The target is a prolyl 4-hydroxylase alpha subunit domain-containing protein from leotiomyceta, or possibly one domain of it: MFGYHRPASTDLHVQIFSQDPFIAYIDNFVSHDEIDHLLKLSKGRYKTSMVYPGDKSHIDNSQRVSESAVLPRDETVIRIEERALAFQGWRGNSTYMQPMKTQRYGVNGFYNFHYDWDSLVEKGNRVTTYMVYLVADCTGGGTNFPRLPRPNDTRWCNIIFCDDDEYDGVTFKPRVGTAVFWENIHSNGSFHRGVRHASLPVKSGQKIGLNIWGWDKDWRPPMKLQD

The starting binder is a nanobody: EVQLVESGGGLVQAGESLRLSCAASGSTSRILLMGWYRQPPGKQREGVAAIFANNVKLYAESVKGRFAISKANAKNTVYLQMNSLRPEDTAVYYCKVFKGRNAYWGQGTQVTVSS

This is the structural model for those sequences.
């Protein structure tokens, strides 16, 4: 079968994969209509993706091969931001959403192992990440966390690759409309090294993801969730 | 449509306990998570505790070990047992329910902890 199909149920469903680091797999995080809107909104906005060491950015094809589109905050984007903020925040920290990006990966597209936390940034940081799959008409293209222990519980095999002997740790299956959510911090607010991750190479087809990053300080204009 | 009614707030002395309750009514099938947030005087609303439908519980670090979240056996009521209360726990406490793709909030209940 080419690609990963959308689940039959339209209800949002959460599987808590890990409590430390906190990682959840959220089915139906975005609707079919929202996906279509985001794809249309991304059209014409794609640029070669960069890597972000601190406040500087550059293209580095040895680390990342993809295209990114920064989305304007229209009514649909704001609704998804509000949903993301409403789902999280239970540990007490205020978060502010960075402008959303879609990421397009063609064949051999990838993003090598990194953290969304940037140790060179002195003012605030990314404390939460949603990786939302909009298009997964592909083979390969999983989201790998090499430092997570692989569970011996086969019930997880519907969301992770259980027979993966190519990569260490856990690889989440890209599933259309689904988000992988994780906290980049421990419960005490310190940076969590267990969430090192990669977007694995797409072997065939294409993958389009939506990144939603929550920040712990406002180094950008305040996000709506501050209310 | 979900309606939330909080109860159990009040004025207490430091070191005492309170139990907050939040009853959800209306369209309450398939609630994903329920939780408690608080807004201290002059500060932003902050999360306190959450409980998922599968009973996974999460706490803010400042309340871990002192507060306990629970829910009635698949009922639409969430509780917050608040022990060893401190003056910095003074806030309006809000119940939140996440259902479908939406959050629903209660009107809040005041908790005041005097020294």

The site centres on a hydrophobic patch formed by target residues L12, V14, I16, F22, F87 and W90. The nanobody covers it with side chains from all three CDRs, while its framework meets the target loop around G89. Polar target residues such as D11 and R83 line the rim.

Numbering is sequential along each chain, with no antibody scheme. All structures and changes in binding come from computation, not experiment. Every swap is in the binder, and each variant is built on and compared with the reference, the best design so far.

## F52K, L58I and Y59P

In CDR2, F52 lies against target I16, F22, F87 and W90, L58 meets F22 and W90, and Y59 grazes R91. Together the swaps are predicted to weaken binding sharply. No reliable complex emerges. Burying a lysine or constraining the backbone with proline could each be costly.

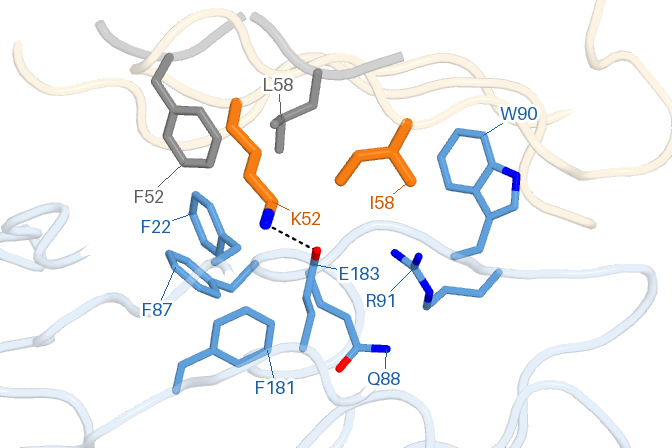
F52K and L58I, with old side chains in gray, new ones in orange and target residues, including F22, F87 and W90, in blue. In every panel, a dashed line is a polar contact in that particular model; the description keeps to bonds found in a majority of the models.

## Y59W

Here only Y59, at the fringe of target R91, changes. Predicted binding is much weaker, and the binder's placement is uncertain. So light a contact does not explain the loss.

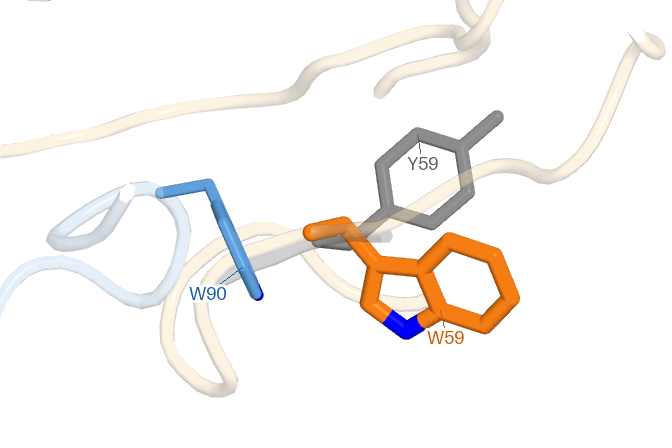
Y59W overlaid on the reference pose, beside target W90.

## L32F

L32 in CDR1 rests on target L12 and V14. Phenylalanine is predicted to weaken binding greatly. The model finds no dependable fit, perhaps because the rigid ring needs more room than this spot offers.

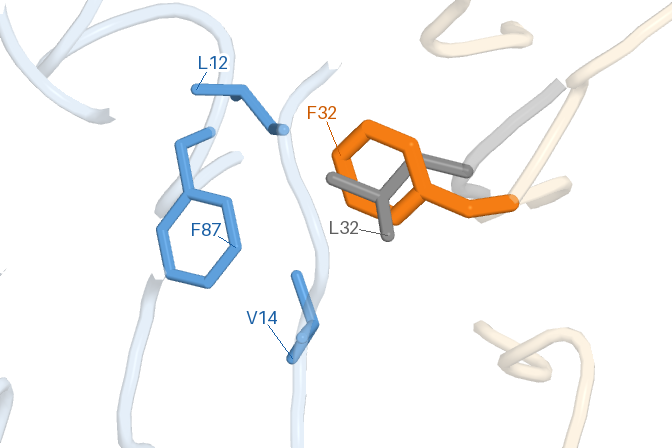
L32F with target L12, V14 and F87.

## R101L

R101 in CDR3 touches target L12, S31 and R83 and hydrogen-bonds to the backbone of N28 and F29, despite nearby positive charges on R6 and R83. With leucine, predicted binding falls steeply and no clear pose remains. Arginine's hydrogen bonds probably outweigh the repulsion.

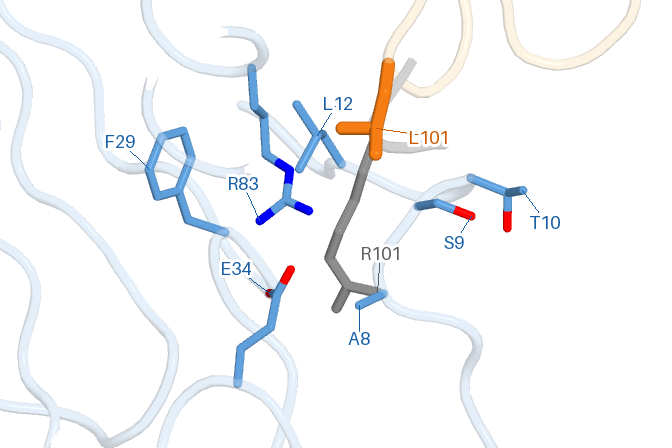
R101L near target L12, F29 and R83.

## L32K, F52Q and G100M

L32 covers target L12 and V14, F52 occupies the middle of the patch, and G100 in CDR3 brushes L12. The combination is expected to bind far more weakly. It yields no trustworthy structure, plausibly because two hydrophobic side chains become polar, though the three effects cannot be separated.

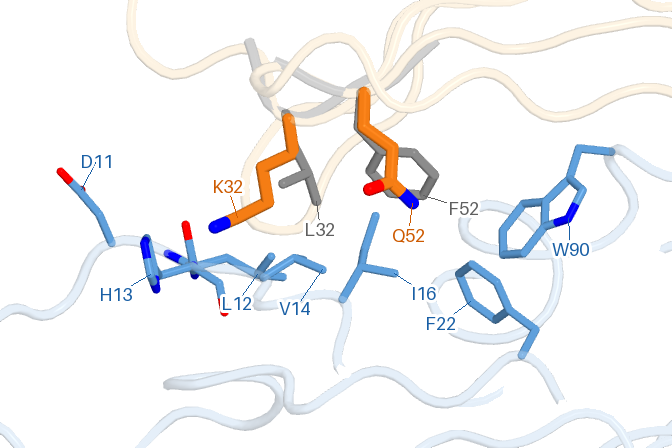
F52Q and L32K overlaid on the reference pose, with target L12, V14, F22 and W90.

## L32F and F98Y

L32 contacts target L12 and V14, while F98 in CDR3 contacts L12, A86 and F87. The pair is predicted to weaken binding severely, leaving the pose unresolved. L32F does that alone, so little can be learned about tyrosine at 98.

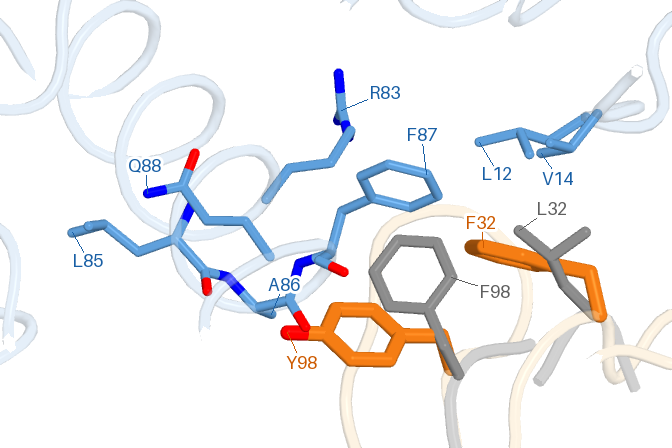
F98Y and L32F overlaid on the reference pose, with target L12, V14, A86 and F87.

## L58R and A103V

L58 lies on target F22 and W90, and A103 in CDR3 just reaches A86. Predicted binding is essentially unchanged, so the reference stays. R58 keeps both aromatic contacts and adds a salt bridge to target E183, while V103 remains peripheral. Binder E61 loses its contacts with target S187 and N188, which may offset the gain.

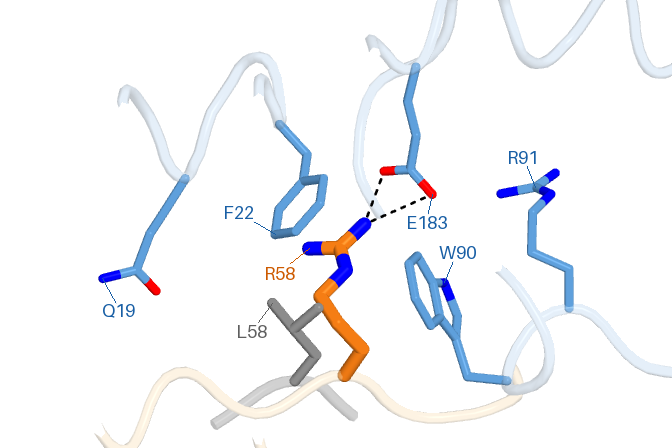
L58R with target F22, W90 and E183.

## F52M

F52 nestles among target I16, F22, F87 and W90. Methionine brings a large predicted loss of binding, with no convincing pose. Hydrophobicity alone seems insufficient, and this aromatic cluster likely prefers a flat ring.

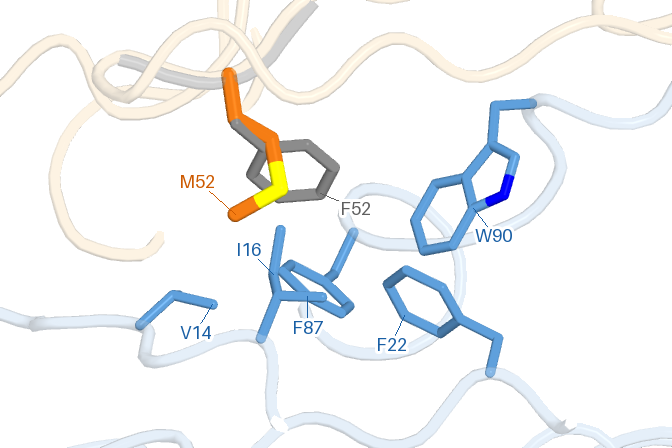
F52M overlaid on the reference pose, among target I16, F22, F87 and W90.

## R101V

Valine replaces the arginine that reaches the target backbone at N28 and F29. Binding is predicted to weaken markedly, and the complex cannot be placed reliably. Like leucine, valine has no side-chain hydrogen-bond donor, which may explain both results.

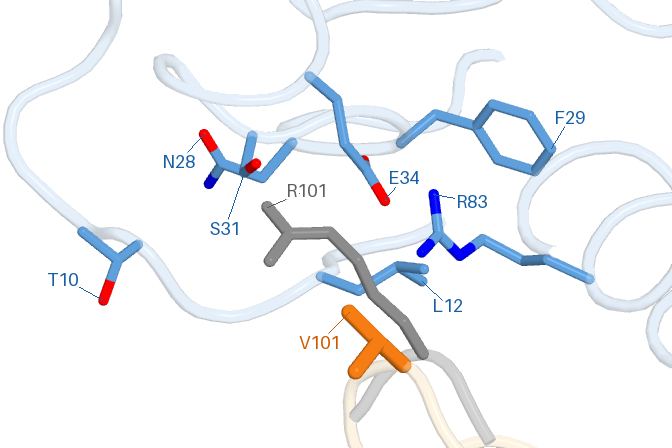
R101V overlaid on the reference pose, near target N28, F29 and R83.

## L32V, L58R and A103V

L32 sits on target L12 and V14, L58 on F22 and W90, and A103 at the edge of A86. These swaps are predicted to strengthen binding, and all three enter the reference. V32 keeps leucine's partners, R58 forms a salt bridge with target E183, and V103 now presses against A86. Since the last two swaps were neutral as a pair, L32V appears to tip the balance in this setting, perhaps by letting the surfaces settle closer.

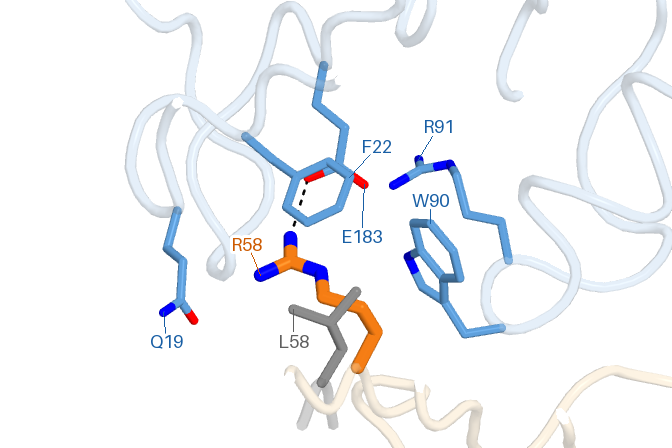
L58R beside target Q19, F22, W90 and E183.

## V32I, V56Y and Y59E

V32 meets target L12 and V14, V56 in CDR2 meets I16 and Q19, and Y59 now skims W90. The predicted result is much weaker binding. I32 and E59 keep the same partners, while Y56 touches target Q19 and F22 and hydrogen-bonds to the Q19 backbone, giving up I16. These contacts offer no clear cause for so large a drop.

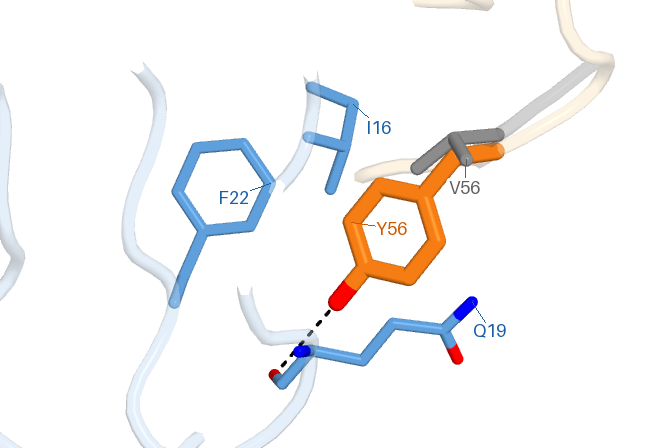
V56Y with target I16, Q19 and F22.

## G100N

G100 has no side chain and only glances off target L12. Asparagine is predicted to strengthen binding and is carried forward. N100 hydrogen-bonds to the L12 backbone, and its neighbour R101 gains contact with the same residue. The new bond probably helps anchor CDR3.

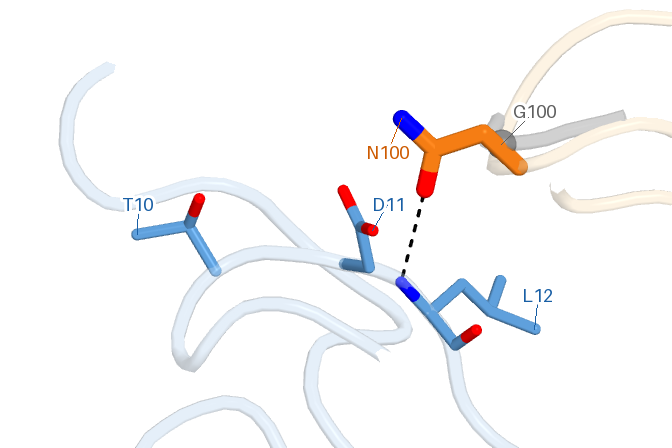
G100N beside target T10, D11 and L12.

## A50S and R58Y

A50 in CDR2 lies against target W90, and R58 spans F22, W90 and E183. Swapping both is predicted to weaken binding substantially. S50 makes only faint contact with target G89 and W90, while Y58 retains W90 but loses F22 and the salt bridge. Looser packing and the missing charge pair may both contribute.

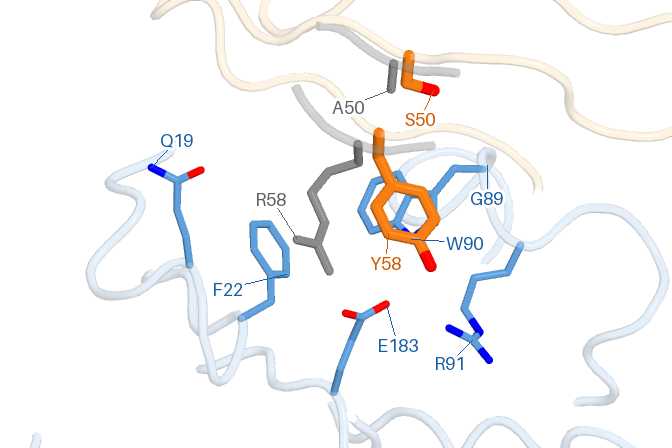
R58Y and A50S with target F22, G89, W90 and E183.

## I51E

I51 in CDR2 has only a marginal contact with target F2. Glutamate leaves predicted binding about level and is not kept. E51 finds no lasting partner on the target, suggesting that this position contributes little directly.

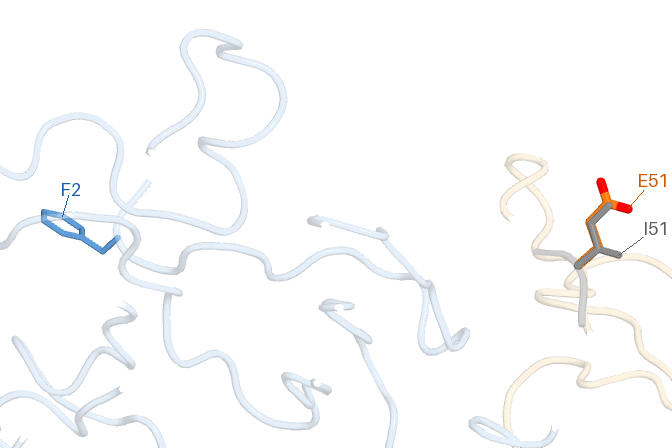
I51E near target F2.

## R30H

R30 in CDR1 forms a salt bridge with target D11. No real change in binding is predicted, and arginine stays. H30 touches and hydrogen-bonds to D11, as binder N100 now does too, which may compensate for the lost bridge.

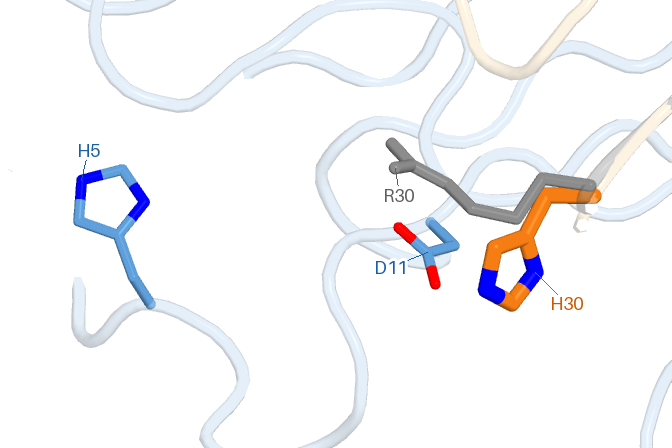
R30H with target H5 and D11.

## F52Y and R101G

In this reference, F52 contacts target V14, I16, F22, F87 and W90, and R101 hydrogen-bonds to T10, N28 and R83. The variant is predicted to bind far more weakly. Y52 adds hydrogen bonds to target W90 and the F87 backbone but loses V14, while G101 hardly reaches the target. Losing arginine is a likely cause, given the earlier swaps at 101, but tyrosine's own effect is unknown.

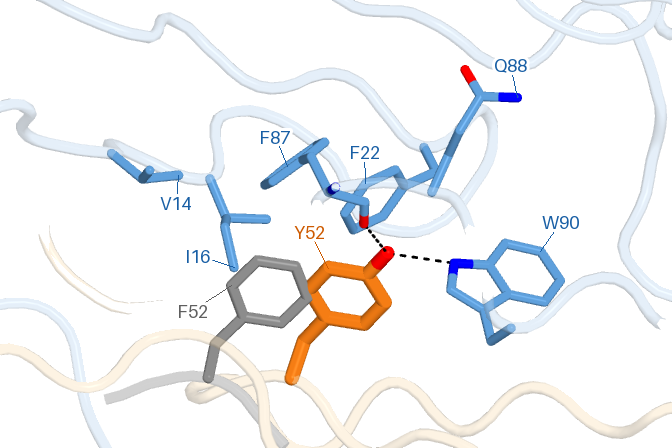
F52Y among target V14, I16, F22, F87 and W90.

## A53N and F98L

A53 in CDR2 brushes target F2 and G3, and F98 lies against L12, R83, A86 and F87. Predicted binding strengthens, and both swaps are kept. N53 reaches target M1, while L98 retains only F87. Elsewhere, binder K96 and R101 gain contacts with target A86 and F29, respectively, and binder Y37 hydrogen-bonds to the target's L85 backbone. A smaller residue at 98 may let its neighbours approach, but neither swap is tested alone.

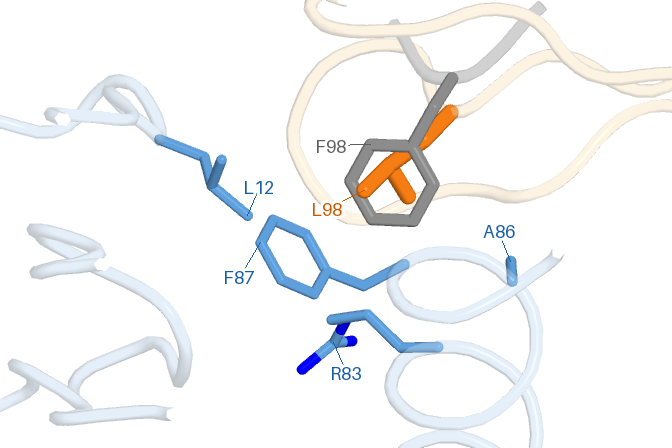
F98L with target L12, R83, A86 and F87.

## The resulting design

The best design carries L32V, A53N, L58R, F98L, G100N and A103V, and is predicted to bind far more strongly than the start: EVQLVESGGGLVQAGESLRLSCAASGSTSRIVLMGWYRQPPGKQREGVAAIFNNNVKRYAESVKGRFAISKANAKNTVYLQMNSLRPEDTAVYYCKVLKNRNVYWGQGTQVTVSS

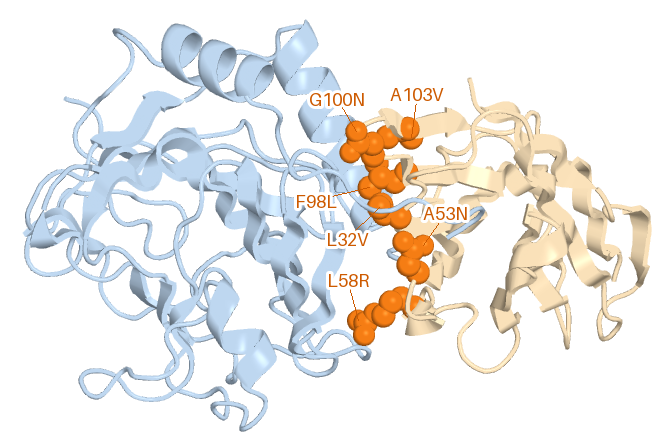
The whole final complex, with the target in pale blue, the binder in pale orange and side chains that differ from the start as orange spheres.

The predictions favor a closely fitted hydrophobic centre. Binder F52 sits in the target's aromatic cluster, A50 lies against target W90, and a compact valine at 32 covers target L12 and V14. Position 98 needs no ring, at least alongside N53.

Around that centre, they favor polar side chains with specific partners: binder R101 and N100 for the target backbone, R58 for target E183, and arginine or histidine at 30 for target D11. Support for N53, R58, L98 and V103 comes only from combinations.

They argue against phenylalanine at 32, giving up the ring at 52, and trading R101 for an aliphatic residue. Y59 is also best retained: its contacts look minor, yet every variant that changes it is predicted to bind much more weakly.